# Side-chain replacements in a minibinder against a predicted actinomycete acetyltransferase

The target is a predicted acetyltransferase from Actinomycetes, or possibly one domain of it.

Target sequence: MAPVLVEPDIRFHASFLELVEEWGEGLMHGFSLEPEDDVSTPDGFATWVRTLLAEETVPRKPSFVTSTTRWIVEDDAVLGSVQLRHELNEFLAAVGGHVGYGVRPSARRRGLARFAMAGILDIARERGLGRVMVSCDVDNIGSRRTIEGAGGVFQDVVPGLAGRPYRRYWIDLD

Starting binder: MKFDVKNQKKYIKEVKEYMDKNGIDVELTDETIEALEEYLKNMDKAGFDIKKNLKNIVAFLQAFSELGSVESIYRSFFGSN

Predicted complex (target, then binder):
Amino acid sequence: MAPVLVEPDIRFHASFLELVEEWGEGLMHGFSLEPEDDVSTPDGFATWVRTLLAEETVPRKPSFVTSTTRWIVEDDAVLGSVQLRHELNEFLAAVGGHVGYGVRPSARRRGLARFAMAGILDIARERGLGRVMVSCDVDNIGSRRTIEGAGGVFQDVVPGLAGRPYRRYWIDLD
Amino acid sequence: MKFDVKNQKKYIKEVKEYMDKNGIDVELTDETIEALEEYLKNMDKAGFDIKKNLKNIVAFLQAFSELGSVESIYRSFFGSN
């Protein structure tokens, strides 16, 4: 079956745990999984999924913005996640941007990041955004290709996570 | 380039002055100061001007104070593959 973007759903708990194990020590992008989220149990996973869904209209923390989350699913397996922040607060405007995403290691280099980007940009258009900002670490060639392939126009390099250089891009939606 | 204690104190003072001028109240715990030191070290290595980027430095500190770790900031605000 072809990959699809779906809302976070508790039915994927077993697949999600396999994804976490596969990612190992790496940082999982696009999921908004925090240390306090106990996804190892069905109740903890369900609570976290509800939190992701509620973020459409209720920020998870006072400083956060609302956001839309979609999971990349193929054959009932979760392969990745993509998020659209509906507006830019101070940190997001500085470097974080509107869009975050990640693809599990075994599913990379199949165009899934580009697929997820295209889908989340459609949602941004539906919400009336005229353009979105997306950034990547200067060393992250995969993300750079994904952003540029989606029509990203380079703006500048700024200090981002941990003071590392990040490239900022704008994607026009009109 | 390595931060020495003398330069570190100067940059931290500039960050504090910027926060004071802008009404930003971030508690500088030992953990926050350690994260700031790493941030400034990496900015310097990359050739960024500290004074020109005080806004980004303080935005990072605000996010760090709310999330408690660089890893949490990464998971919450950045996408990369």

All structures and binding changes described here are computational predictions, not measurements.

## 1. L67F/N81A

L67F/N81A is predicted to leave binding essentially unchanged. In binder helix 3, F67 keeps the leucine's contact with target F64 but trades K61 for E34. At the binder's C-terminus, A81 rests against target G142, giving up packing on Y101 and a backbone hydrogen bond to S143. The starting design remains the baseline.

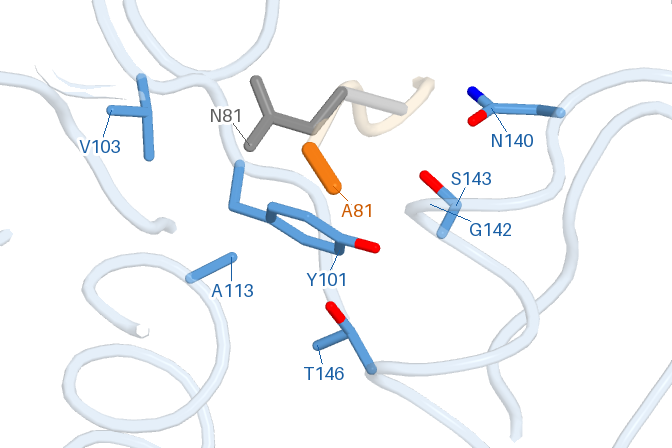
N81A near target Y101, G142 and S143, with the old side chain in gray, the new one in orange and target residues in blue. The close-ups each come from a single predicted structure, whose polar contacts are dashed; the text follows the consensus of the predictions, so the two can differ.

## 2. Y74N/R75S

The model finds Y74N/R75S, in binder helix 4, harmless. N74 still touches target L27 and L161 but loses the tyrosine's packing and hydrogen bond with H29. S75 lacks the arginine's hydrogen bond to the target L33 backbone. These polar contacts appear dispensable, although the baseline is kept.

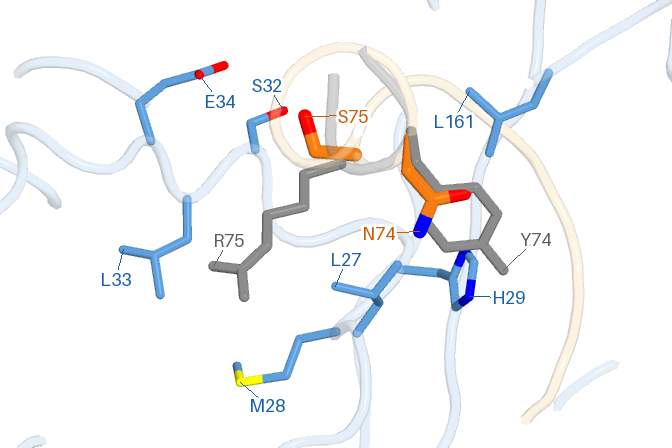
Y74N/R75S with target L27, H29, L33 and L161.

## 3. A59V

A59V is predicted to bind about as well as the baseline and is not retained. The alanine in binder helix 3 lies against target F91, and the larger valine also reaches E90. There seems to be room for a branched side chain, but no evident benefit.

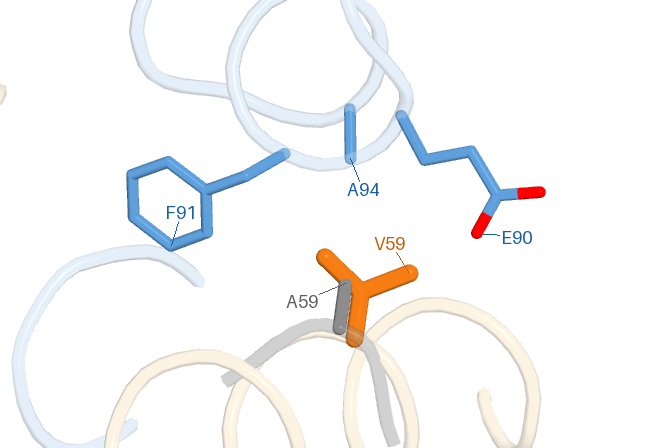
A59V beside target E90, F91 and A94.

## 4. G79Q/N81F

Predicted binding stays level with G79Q/N81F. In the binder's tail, Q79 packs against target Y101 and hydrogen-bonds to the backbones of V99 and S135, which glycine only grazes. F81 exchanges target Y101 and S143 for G142 and a backbone hydrogen bond to R108. Binder E66 and R75 lose hydrogen bonds, possibly offsetting the gains, and the baseline stands.

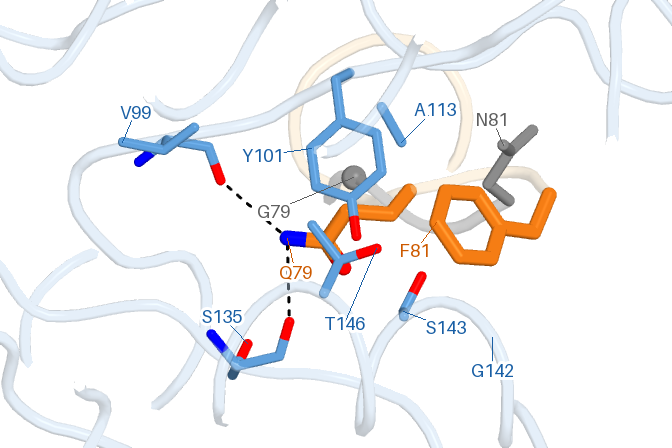
G79Q/N81F among target V99, Y101, S135 and G142.

## 5. E38P

E38P is predicted to be harmless, but is not carried forward. Both glutamate and proline make only marginal contact with target A162 from this position in binder helix 2. Proline often disrupts helices, yet it appears tolerated at this peripheral site.

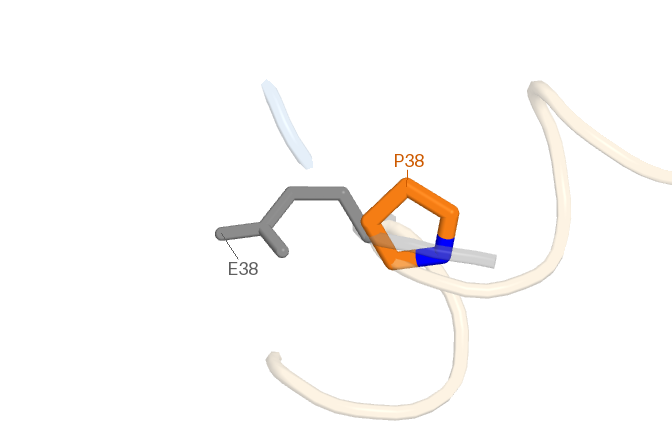
E38P, with no target residue close enough to be drawn.

## 6. F48Y

F48Y is predicted to weaken binding sharply and is discarded. Binder F48, in the loop between helices 2 and 3, covers a nonpolar strand surface formed by target V157, V158, P159 and P165. Tyrosine adds a hydrogen bond to the V158 backbone but loses V157. Accommodating the hydroxyl may displace the ring or cost more in desolvation than the bond repays.

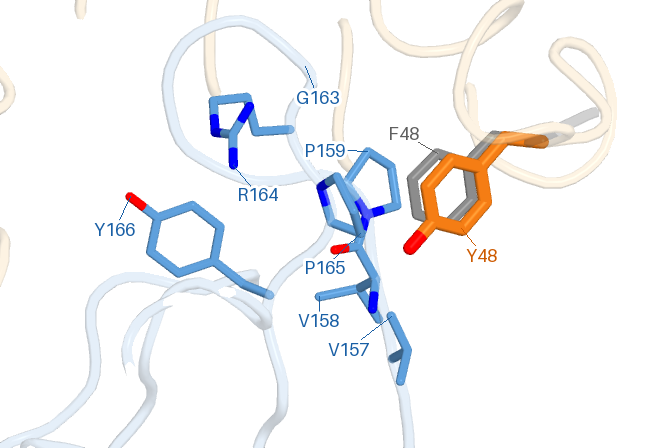
F48Y against target V157, V158, P159 and P165.

## 7. F48Y/F77M

By the model, F48Y/F77M is far less likely to bind, so the baseline is unchanged. Binder Y48 again loses target V157. In helix 4, F77 packs against target F64, F91 and L92 and hydrogen-bonds through its backbone to R85, whereas M77 touches F91 and G96. Because F48Y alone carries a large penalty, the methionine's own effect is unresolved.

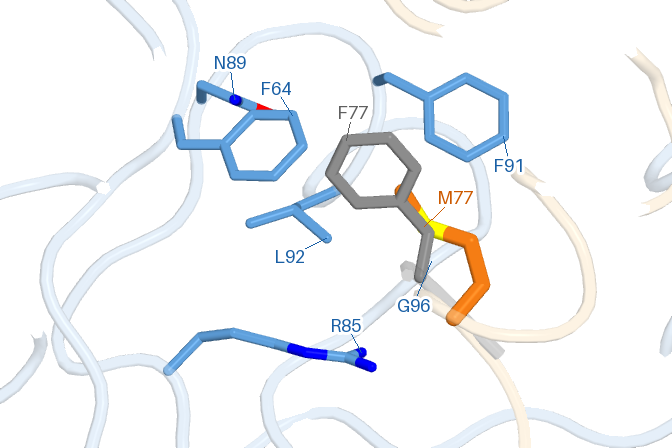
F77M near target F64, R85, F91, L92 and G96.

## 8. F48L/R75N

F48L/R75N has no appreciable effect on predicted binding and is not adopted. Binder L48 loses target V157 and V158 but stays on P159 and P165, while N75 preserves the hydrogen bond to the L33 backbone. Losing V157 is therefore unlikely to explain the tyrosine result by itself. The site seems to need nonpolar bulk more than an aromatic ring.

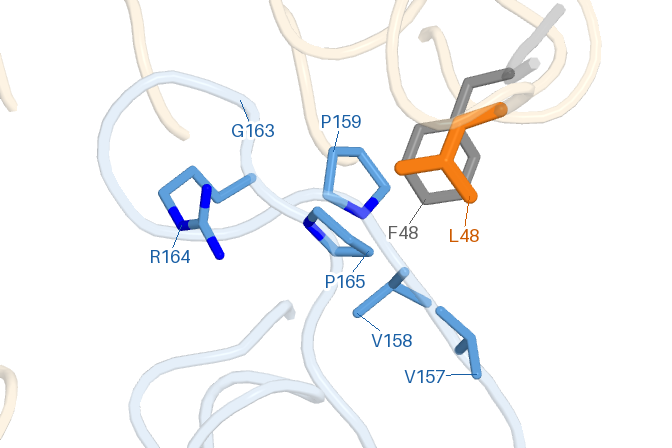
F48L beside target V157, V158, P159 and P165.

## 9. F48G

F48G is predicted to impair binding severely and is rejected. The model yields no reliable bound arrangement, so new contacts cannot be described. Glycine removes the side chain that covers the target's valines and prolines and may also loosen the binder loop, consistent with an anchoring role for position 48.

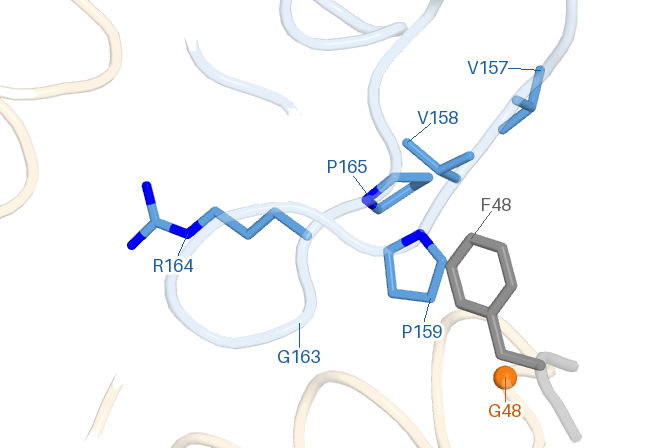
F48G at the site next to target V157, V158, P159 and P165.

## 10. S72A

S72A is predicted to be neutral, leaving the baseline in place. The serine in binder helix 4 hydrogen-bonds to target E34, while alanine only brushes E34 and P35. The bond may contribute little because water can satisfy the same groups.

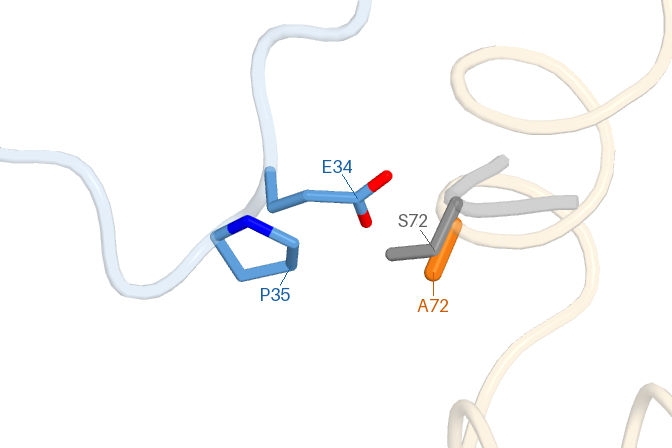
S72A near target E34 and P35.

## 11. N56I/S80G

N56I/S80G is predicted to strengthen binding and becomes the baseline. In binder helix 3, N56 touches target P159 and hydrogen-bonds to its backbone. Isoleucine forfeits that bond but packs against A94, V158 and P159, a good chemical match. In the tail, G80 loses the serine's side-chain bond to target H29 while retaining backbone bonds to H29 and Y101. Wider nonpolar packing is a plausible cause, but neither replacement is tested alone.

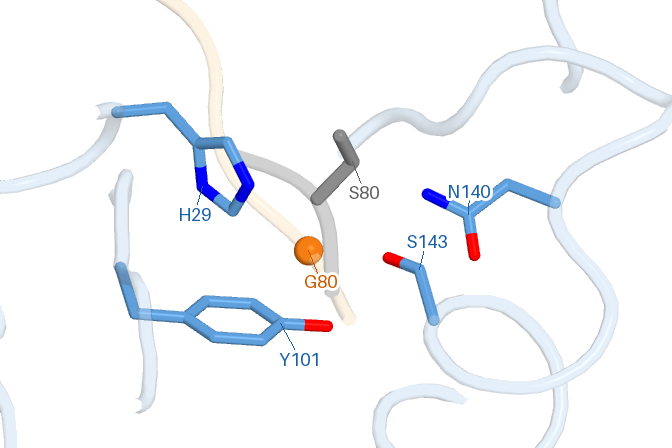
S80G with target H29, Y101, N140 and S143.

## 12. A46Q

With A46Q, the binder is predicted to bind worse, and alanine is kept. Both residues pack against target P165 from binder helix 2, so the contacts do not explain the decline. A long polar side chain may simply fit poorly against the proline ring.

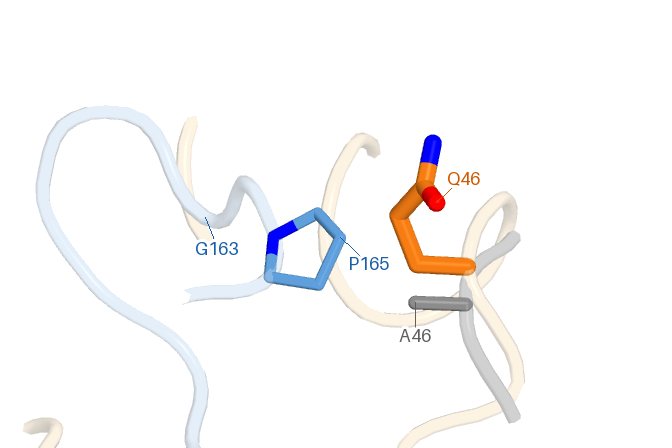
A46Q next to target G163 and P165.

## 13. A63E/F77W

A63E/F77W is predicted to be very harmful and is dropped. Binder E63 retains the alanine's contact with target F91 but brings a charge to that aromatic surface. W77 also touches F91, yet loses F64, L92 and the backbone bond to R85. Poorly solvated charge, an oversized ring or both could be responsible.

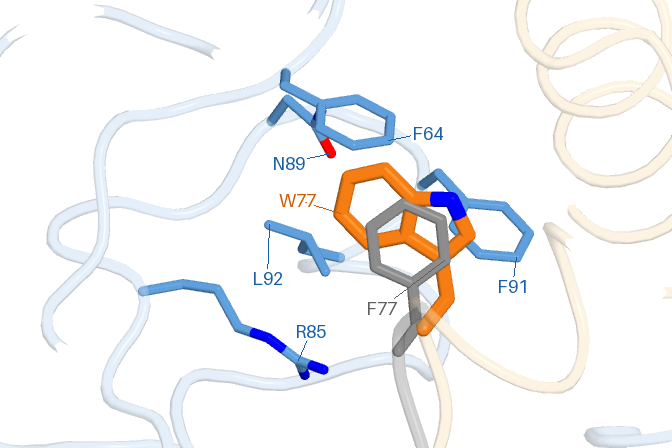
F77W among target F64, R85, F91 and L92.

## 14. N53Y

N53Y is predicted to improve binding and joins N56I/S80G in the baseline. From binder helix 3, asparagine touches target P159, whereas tyrosine spans V158 and P159. Its ring probably covers this nonpolar strand more effectively. Farther away, binder R75 gains contact with target P35 and the G80 backbone bonds to N140 and S143, which may also contribute.

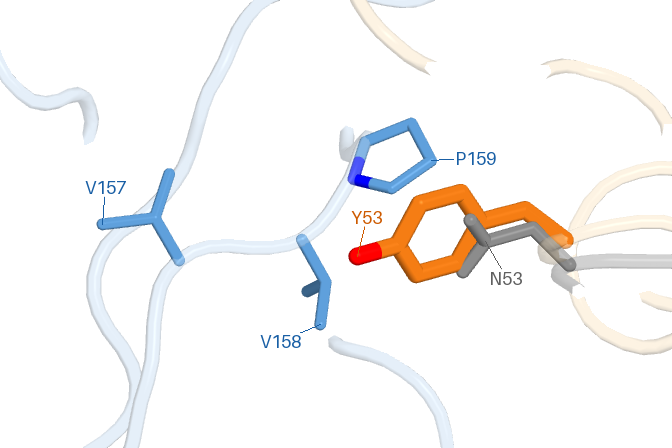
N53Y against target V157, V158 and P159.

## 15. S76R

The model predicts comparable binding for S76R, and the baseline is retained. In binder helix 4, arginine trades the serine's hydrogen bond to target E34 for a salt bridge with E55, plus packing and a hydrogen bond with S32. Contacts with target F64 and R85 persist. Neighboring binder R75 loses target L33 and P35, perhaps cancelling any benefit.

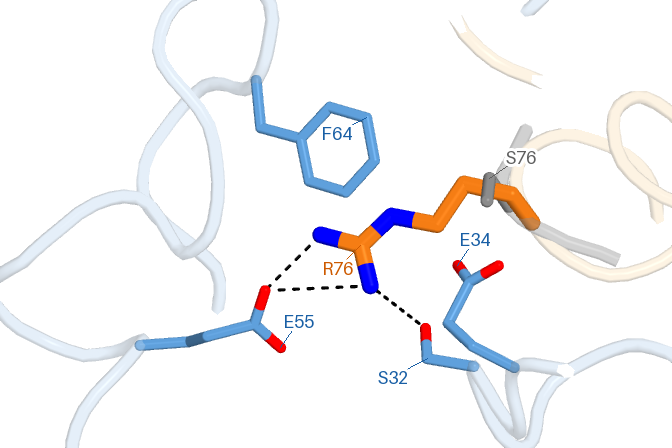
S76R with target S32, E34, E55 and F64.

## 16. Q62K/Y74S

Q62K/Y74S is predicted to be neither helpful nor harmful, and is not carried forward. In binder helix 3, K62 forms a salt bridge with target E90, which glutamine scarcely reaches. Binder S74 keeps a hydrogen bond to target H29 and contact with L161, but loses packing on L27 and H29. The effects may offset each other, though the earlier asparagine variant also suggests that this ring is dispensable.

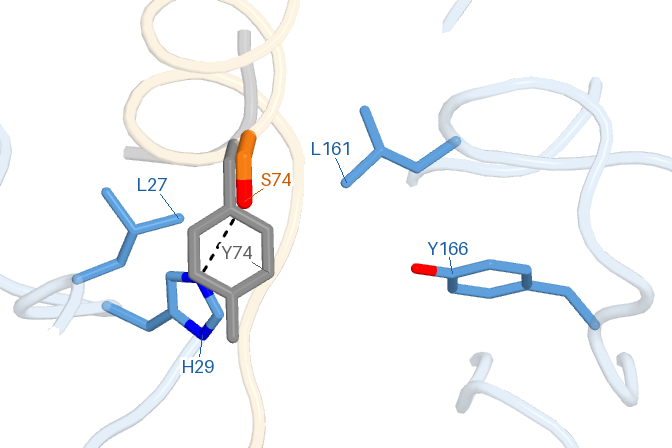
Y74S near target L27, H29 and L161.

## 17. I56E

I56E is predicted to weaken binding, so isoleucine stays. Binder E56 makes only glancing contact with target A94, V158 and P159, and forms no salt bridge with nearby R168. This supports a preference for nonpolar packing here, without establishing how much of the earlier gain belongs to N56I.

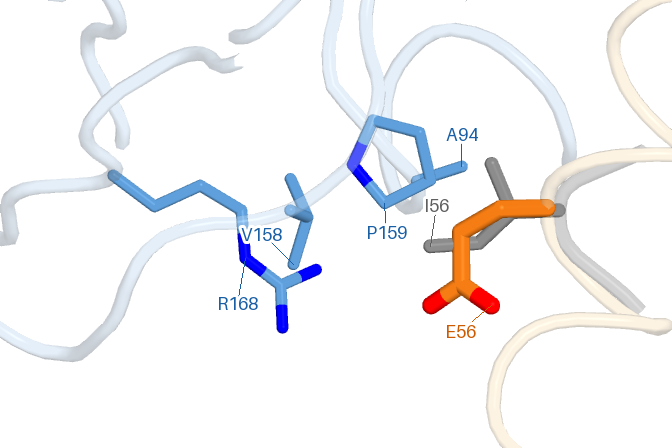
I56E beside target A94, V158, P159 and R168.

## Final design and target preferences

The best design is N53Y/N56I/S80G, which has a confidently modelled interface and is predicted to bind better than the starting binder.

Final sequence: MKFDVKNQKKYIKEVKEYMDKNGIDVELTDETIEALEEYLKNMDKAGFDIKKYLKIIVAFLQAFSELGSVESIYRSFFGGN

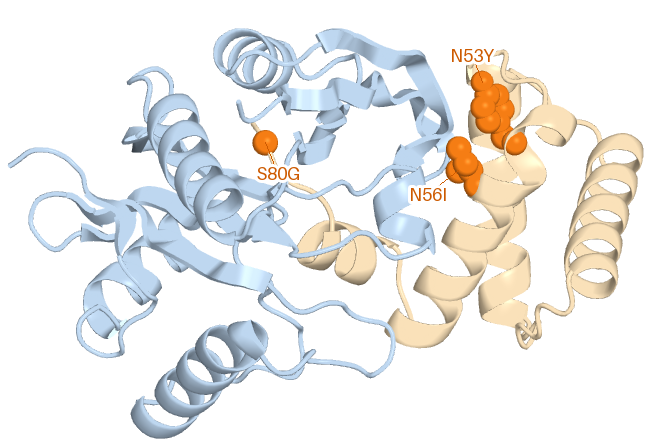
The final complex, with the target in pale blue, the binder in pale orange and the side chains changed by N53Y/N56I/S80G as orange spheres.

The predictions favor close coverage of the nonpolar target surface formed by V157, V158, P159 and P165. Binder position 48 needs a hydrophobic side chain, with phenylalanine or leucine preferred to tyrosine or glycine. Tyrosine at 53 and isoleucine at 56 extend that coverage, and alanine suits 46. Glutamine at 46 and glutamate at 56 are disfavored.

A second patch, around target F64, F91, L92 and L161, receives binder A59, A63, L67, I73, F77 and F78. The model favors keeping the small A63 and aromatic F77 over the glutamate and tryptophan pair, although their individual roles are unresolved. Binder positions 38, 72, 74–76 and the last three residues tolerate the replacements tried, and variants adding salt bridges or hydrogen bonds there or at 62 show no net predicted gain. Overall, the predictions favor well-fitted nonpolar packing over additional polar contacts.